The site on this bacterial antitoxin poses a mixed chemical problem. Its helices and loops set exposed methionine, isoleucine and aromatic side chains among acidic and polar groups. An 88-residue minibinder, presenting a face of beta strands, has to accommodate both kinds of surface.

Target sequence: MLYMYDRELLLEDFKNIIWALDQIFKRFQAIQSSDDFLKDDIGLEKLDSICMQLINIGEVLKQVDKLTDSKLLVNYPEIDWKKAKGMRDIITHHYFDIDAETIYVVCSEHVPEMKKVIARILIDQGA

Starting binder: SSVELEVIEVLPEVDDEDVRRRVRELAERVIREALSDEASQVVLVVRTIMRGSRGRLYEVAILVRVVRNERGDIRILVIILAEKIPVN

Computed backbone of the complex, before any changes:
Amino acid sequence: MLYMYDRELLLEDFKNIIWALDQIFKRFQAIQSSDDFLKDDIGLEKLDSICMQLINIGEVLKQVDKLTDSKLLVNYPEIDWKKAKGMRDIITHHYFDIDAETIYVVCSEHVPEMKKVIARILIDQGA
Amino acid sequence: SSVELEVIEVLPEVDDEDVRRRVRELAERVIREALSDEASQVVLVVRTIMRGSRGRLYEVAILVRVVRNERGDIRILVIILAEKIPVN
């Protein structure tokens, strides 16, 4: 039996990931340090929203692997996809004591890189 | 068209049945609110503190994402989180 991607579902998943990354970027724009997440209710609301988007990205990446028999993302090793997929478990099990510095580093250093790589995947897949 | 629902509950050491019931009732309200919005993607996060029947405090978070595609398929992710607030 030949394995065939459901190309429409795969492209939808990648577009959903890009949307989630953009929501993170929008909320991160005014954050200058991890303390900004914790200093007031506005910062905490941004942290909550960013955490939900990181969870969502991890879930969609798991579906991408399911749709592609784990053979697509491995071609883009610039991103640690295993860690990205694992963010759901880390965040949900530590939600009420989440390390704001870790989230800050993810947003400042890893989200922009993932967006570039996902955009390249979309081009490579004919979007 | 299809509707898919995934529910993830992380409720460590929440041993108060009234709190567990109220958490699930809150989640149902948040899901209904998210579904009433017809946008292609809806994300709602609700955070609150609940007092149990024995006076213990619990932090609660309900996270809901609804995604609607052009075919009319709906995918719902619900994450229900609660834990005791430590006593000092």

All structures and binding effects here are a prediction model's best guesses, not measurements. Mutations are always in the binder, and target residues are identified as such.

How does E59->D + I79->K compare with the starting design? Binder E59 rests against target F96, and I79 against target M52 and I55.

Result: It probably underperforms by a wide margin, and no reliable binding pose emerges. Lysine brings a charge to a hydrophobic patch, a likely cost, though the shorter acid at 59 may contribute.

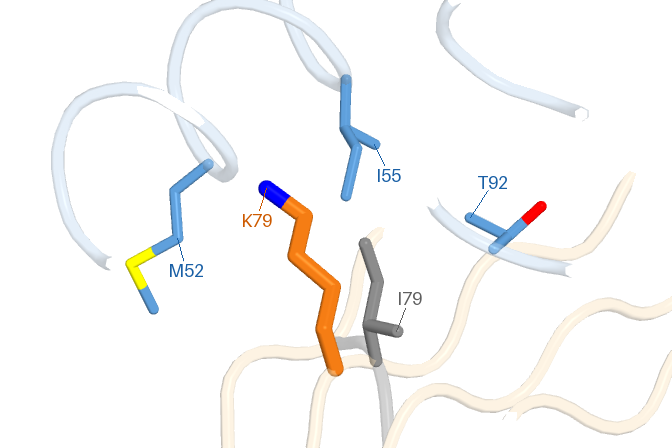
I79->K beside target M52, I55 and T92, with the old side chain gray, the new one orange and target residues blue. Dashes in these pictures mark polar contacts in a single prediction; the discussion ignores those that don't recur across predictions.

Does E6->D + V10->L + A61->E + L77->I make a weaker or stronger partner? Binder E6 lies near the like-charged target E59, and A61 contacts target Y95 and F96. V10 grazes target T92 and H93, while L77 grazes target M52, N56 and E59.

Result: Much weaker, the prediction suggests, with no settled placement. Among otherwise conservative changes, a carboxylate against aromatic rings at 61 is the main suspect.

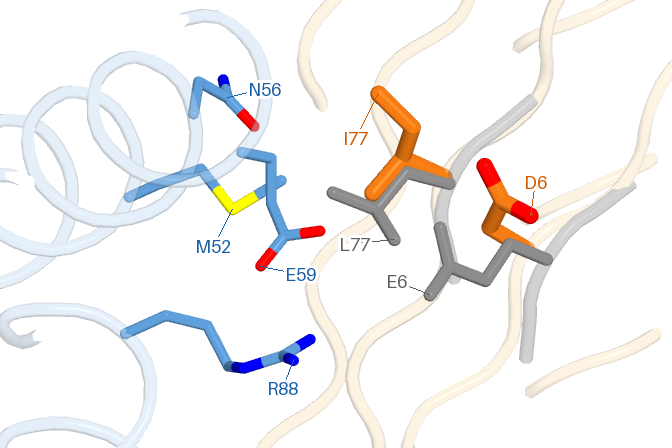
L77->I and E6->D, laid onto the earlier pose, with target M52, N56, E59 and R88.

How does Q41->V + R47->D + E59->I + L81->Q fare? Binder Q41 hydrogen-bonds to target N16 and touches W19; R47 forms a salt bridge with target D48 and touches Y95. Binder E59 meets target F96, and L81 lies against target T92, Y95 and F96.

Result: It is predicted to fare far worse, without a dependable pose. Aspartate at 47 would turn attraction into repulsion, and glutamine would make a hydrophobic contact polar.

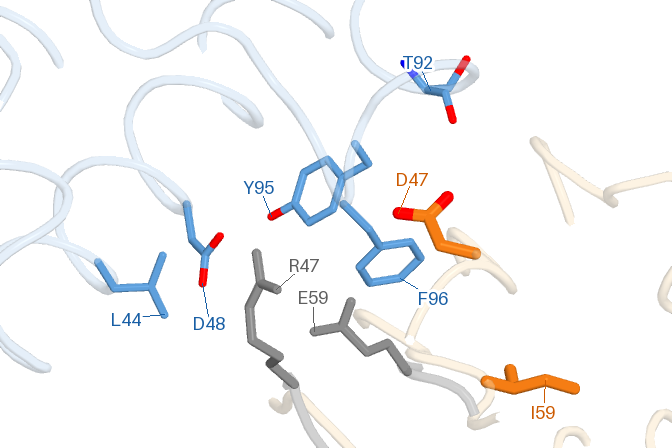
R47->D and E59->I, laid onto the earlier pose, with target L44, D48, T92, Y95 and F96.

Would Q41->R + R47->Y give a better or worse binder? Q41 engages target N16 and W19, and R47 pairs with target D48.

Result: A much worse binder in the model, which cannot place it with confidence. Tyrosine cannot supply the salt bridge, and arginine may not reproduce glutamine's hydrogen bonding.

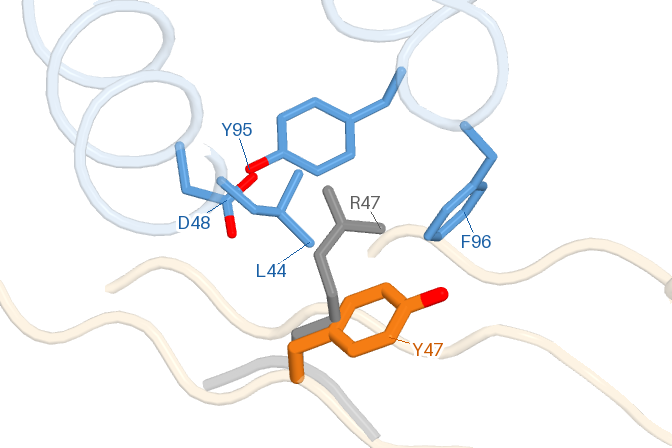
R47->Y, laid onto the earlier pose, with target L44, D48, Y95 and F96.

What news does E59->D + L63->V + V67->I + L81->F bring for binding? Binder E59 and L81 both contact target F96, with L81 also meeting T92 and Y95. L63 sits on target M52 and Y95, and V67 brushes target N16.

Result: Very bad news: predicted binding suffers and the pose is uncertain. Hydrophobicity alone may be insufficient, since valine shortens the reach at 63 and phenylalanine could crowd 81.

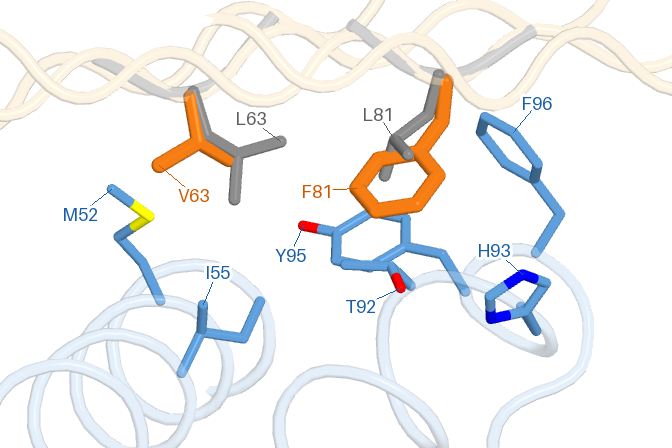
L81->F and L63->V, laid onto the earlier pose, with target M52, I55, T92, H93, Y95 and F96.

Does I79->G + A82->V help, hurt or make no difference? I79 covers target M52 and I55, while A82 only skims target F96.

Result: It hurts, by prediction, leaving no clear pose. Glycine removes the packing side chain and may also loosen the strand.

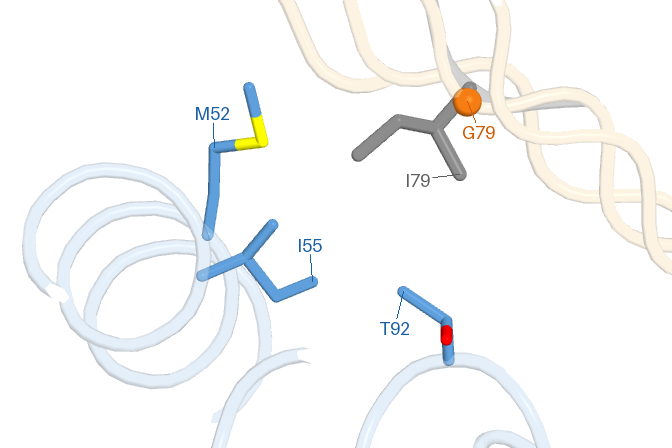
I79->G with target M52, I55 and T92.

How does E6->R + E59->R compare with the best design so far, still the starting one? Binder E6 faces target E59, and binder E59 touches target F96.

Result: It probably matches it and is not kept. R6 forms a salt bridge with target E59 and R59 still touches target F96, but binder V43 loses target W19. Gain and loss may cancel.

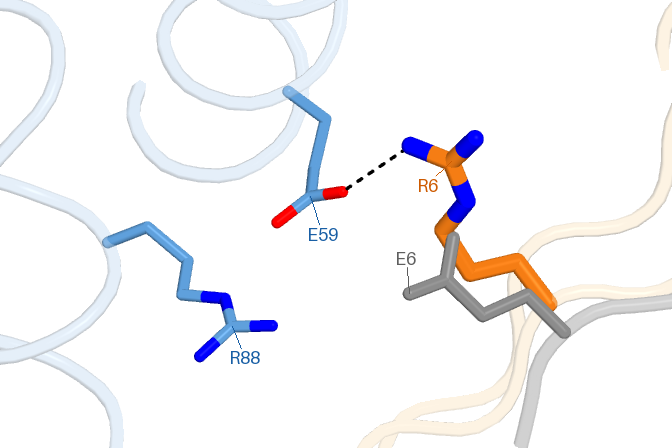
E6->R with target E59 and R88.

Is R47->H + R65->F + R71->M + E83->L a weaker or stronger partner? R47 pairs with target D48, and R71 with target E8 and E12. R65 contacts target N56, and E83 target F96.

Result: Far weaker, it appears from the model, with no trustworthy pose. Stripping positive charge from a binder facing so many acids is a plausible cause.

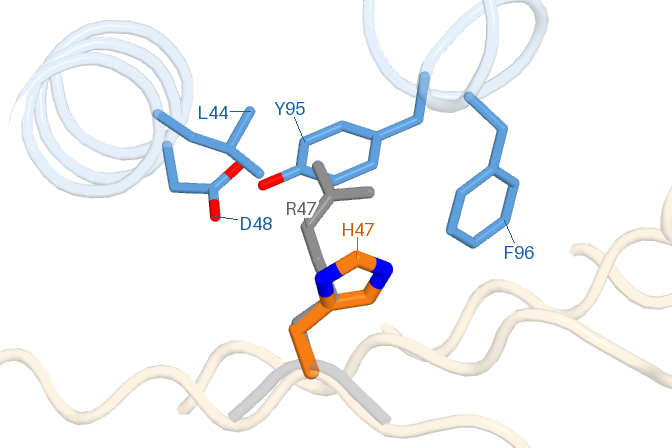
R47->H, laid onto the earlier pose, with target L44, D48, Y95 and F96.

How does N69->M + L81->E fare? N69 leans on target E12, and L81 on target T92, Y95 and F96.

Result: It is expected to fare much worse, and its placement is unresolved. Glutamate would be costly to shield from water against those rings, making 81 the likelier culprit.

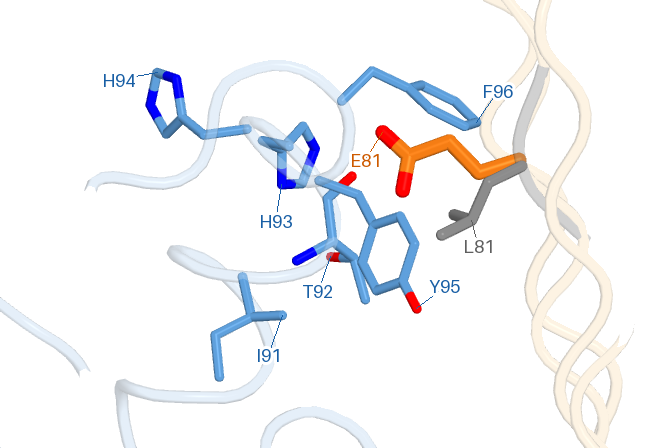
L81->E, laid onto the earlier pose, with target I91, T92, H93, H94, Y95 and F96.

Does E59->R + A61->K + R75->E + A82->E yield a better or worse binder? Binder E59, A61 and, faintly, A82 touch target F96. A61 also meets target Y95, and R75 pairs with target D13.

Result: A far worse one, as modelled, lacking a convincing pose. R59 was tolerated earlier, so suspicion falls on the others, notably a charge beside the rings at 61 and the reversal at 75.

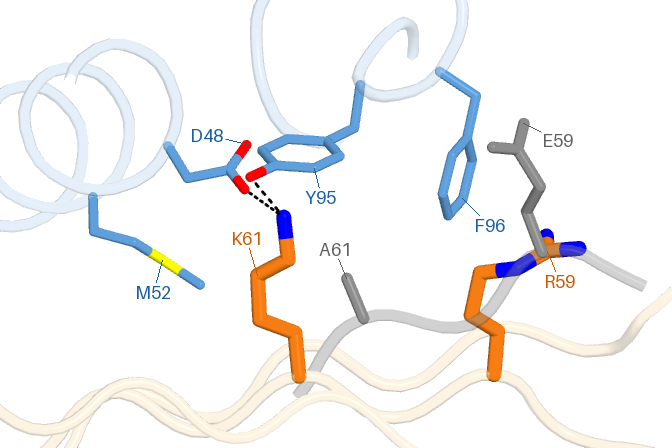
A61->K and E59->R with target D48, M52, Y95 and F96.

Is V45->K + V64->I + R65->L + E83->L good or bad news? V45 contacts target D48, V64 grazes target M52, R65 meets target N56, and E83 meets target F96.

Result: Bad news: predicted binding falls. The new residues keep those contacts, and K45 adds a salt bridge to target D48. However, binder V43 loses target W19 and R75 loses target D13, which may outweigh the gain.

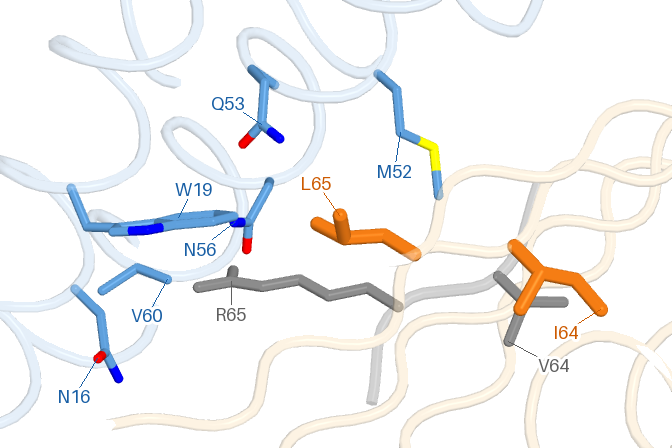
R65->L and V64->I with target N16, W19, M52, Q53, N56 and V60.

Does A61->V + N69->L + E70->L + E83->M help, hurt or do neither? A61 touches target Y95 and F96, N69 target E12, and E83 target F96. E70, in a loop, has no lasting contact.

Result: It helps, by prediction, and all these mutations carry forward. V61, L69 and M83 keep their partners, while L70 lies against target E12 and hydrogen-bonds to it through the backbone. Binder E6 gains a salt bridge to target R88 and Q41 nestles against target N16. R75 trades target D13 for Q63, and L63 loses target Y95. Better covering of the rings and less negative charge near target E12 are plausible, unseparated reasons.

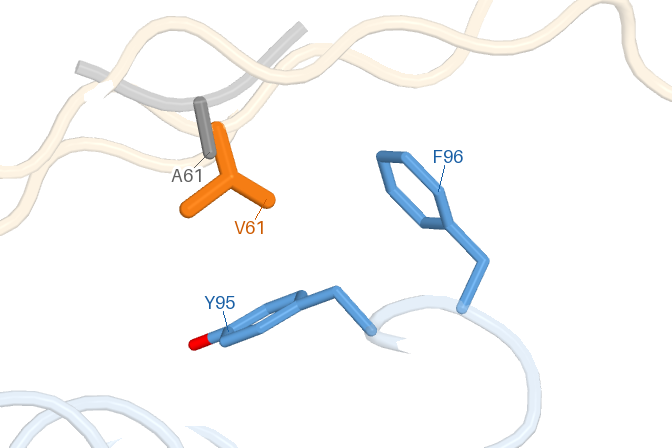
A61->V with target Y95 and F96.

How does Q41->Y + L69->N + L70->E + I74->V compare with this new best design? Q41 hydrogen-bonds to target N16 and N56 and touches W19. L69 and L70 meet target E12, while I74 has no steady partner.

Result: It probably falls far short. Y41 keeps target W19 and N56 and gains Q53, but abandons N16. N69 still touches target E12, whereas E70 disengages. Binder V43 and R75 also lose target W19 and Q63, respectively. Losing the hold on target N16 and E12 likely matters.

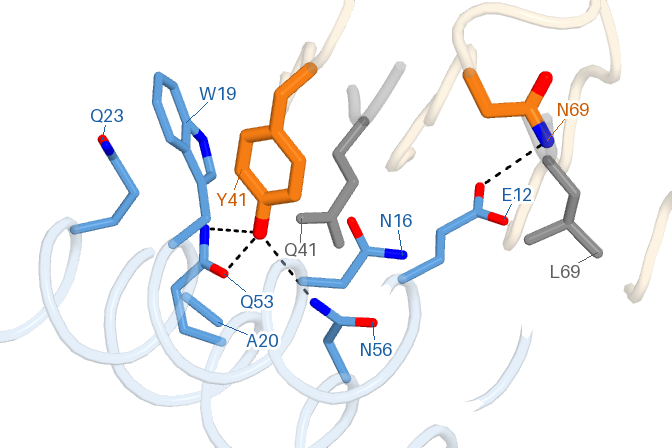
Q41->Y and L69->N with target E12, N16, W19, A20, Q23, Q53 and N56.

Is E59->K + L63->M a weaker or stronger partner? Binder E59 touches target F96, and L63 now contacts only target M52.

Result: Much stronger, the prediction suggests, and this becomes the best design so far. K59 stays against target F96, while M63 spans target M52 and Y95. Flexible, unbranched methionine seems suited to bridging them, and lysine may suit the acidic target, so neither earns sole credit.

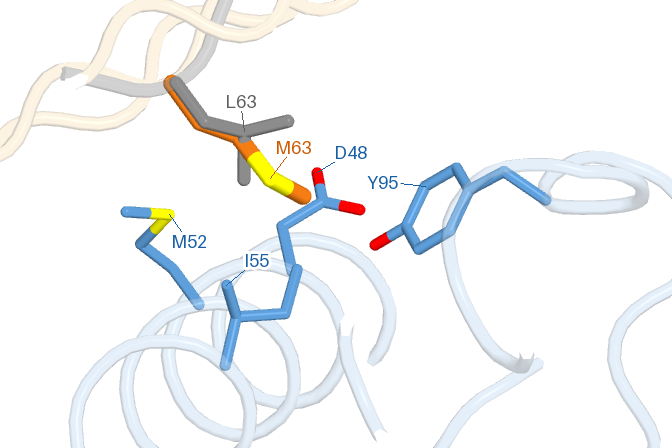
L63->M with target D48, M52, I55 and Y95.

How does V43->Y + R47->I + V67->Q + R71->M fare? V43 sits on target W19 and M52, and V67 brushes target N16. R47 now engages target L44 and D48, and R71 target D6 and L9.

Result: It is predicted to fare far worse, with no credible pose. The arginines' salt bridges become impossible, and tyrosine may overfill valine's space.

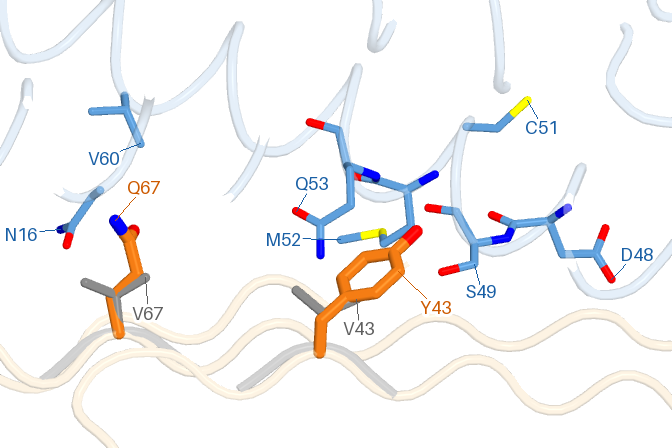
V43->Y and V67->Q, laid onto the earlier pose, with target N16, D48, S49, C51, M52, Q53 and V60.

Would L77->E + I79->Y make a better or worse binder? L77 rests on target E59, and I79 on target M52, I55 and T92.

Result: A much worse binder, as computed. E77 loses contact, plausibly repelled by target E59. Y79 keeps its partners, but its bulk may shift the binder: Q41 stops packing against target N16, L70 loses its hydrogen bond to target E12, and R71 its salt bridge to target D6.

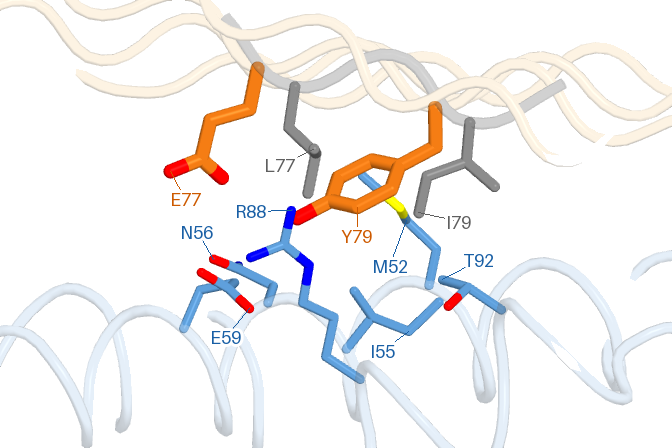
I79->Y and L77->E with target M52, I55, N56, E59, R88 and T92.

What news does R47->K + R65->I bring? R47 contacts target L44 and pairs with D48. R65 lies against target M52 and hydrogen-bonds to N56.

Result: Very bad news for predicted binding. K47 keeps the salt bridge and hydrogen-bonds to target Y95, but leaves L44; I65 merely touches target N56. Binder Q41 loses a hydrogen bond to target N16, and V43 and V45 lose target W19 and D48. Arginine's reach and hydrogen bonding may matter beyond its charge.

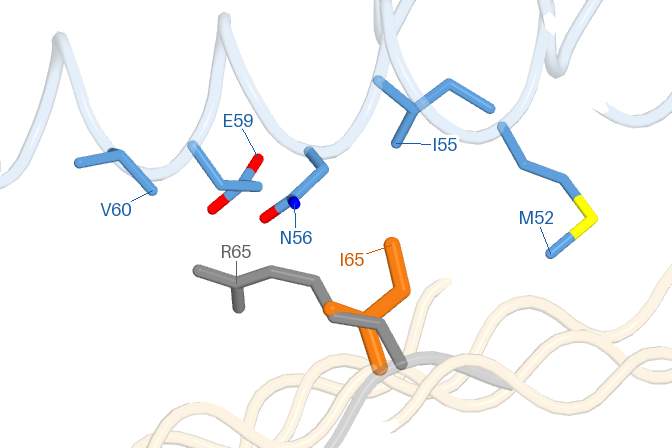
R65->I with target M52, I55, N56, E59 and V60.

Does V10->A + M63->I help, hurt or do neither? V10 contacts target T92, and M63 bridges target M52 and Y95.

Result: It hurts badly in the prediction, and no firm pose remains. Like valine earlier, isoleucine branches near the backbone and may fit poorly at 63, though trimming V10 could also cost packing.

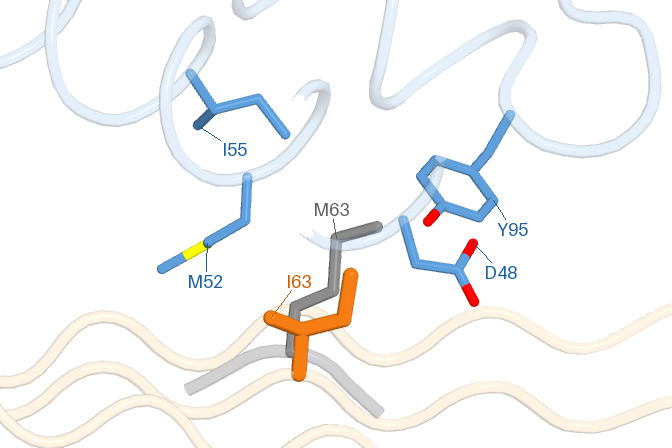
M63->I with target D48, M52, I55 and Y95.

How does L69->M + I79->V compare with the best design so far? L69 only brushes target E12 and Q63, while I79 covers target M52, I55 and T92.

Result: It probably matches it and is not adopted. M69 settles against target E12, while V79 only grazes its partners. Binder I8, V10 and R75 gain target T92, H93 and D13, respectively, while R65, L70 and R71 lose target M52, E8 and L9. These shifts may balance.

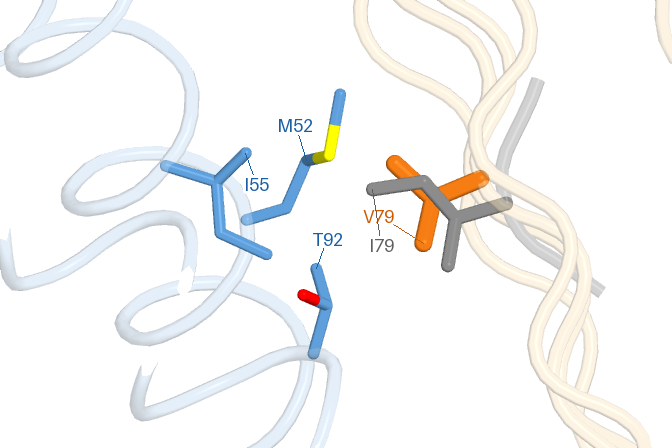
I79->V with target M52, I55 and T92.

The best design overall carries E59->K + A61->V + L63->M + N69->L + E70->L + E83->M. It is predicted to bind far better than the start, with a confidently modelled interface.

Final binder: SSVELEVIEVLPEVDDEDVRRRVRELAERVIREALSDEASQVVLVVRTIMRGSRGRLYKVVIMVRVVRLLRGDIRILVIILAMKIPVN

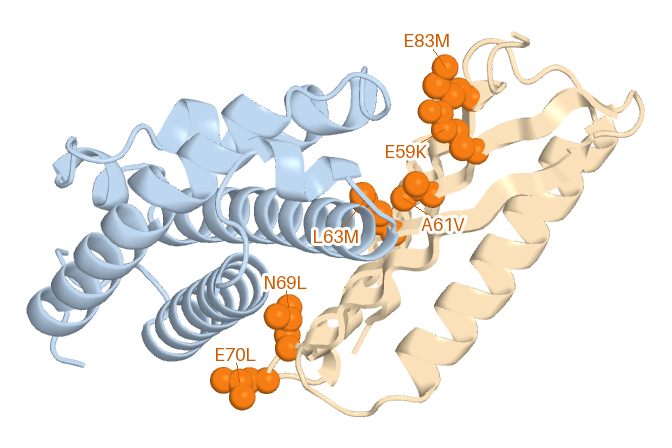
The final complex, with the target pale blue, the binder pale orange and side chains that differ from the start as orange spheres.

The predictions favor a closely fitted hydrophobic core, though no position was tested alone. Target M52, I55, T92, Y95 and F96 are best covered by binder valine at 61, methionine at 63, isoleucine or valine at 79 and leucine at 81. Binder K59 and M83 flank target F96, and V43 meets target W19.

Around that core, they favor glutamine at binder 41 for target N16, arginines at 47, 65 and 71 for target D48, N56 and D6, and leucine at 70 beside target E12. They argue against charges at 61, 79 or 81, aromatic bulk at 43, 79 or 81, glycine at 79, valine or isoleucine at 63, and acids facing the target's acids. An added salt bridge does not by itself ensure better predicted binding when the surrounding packing is lost.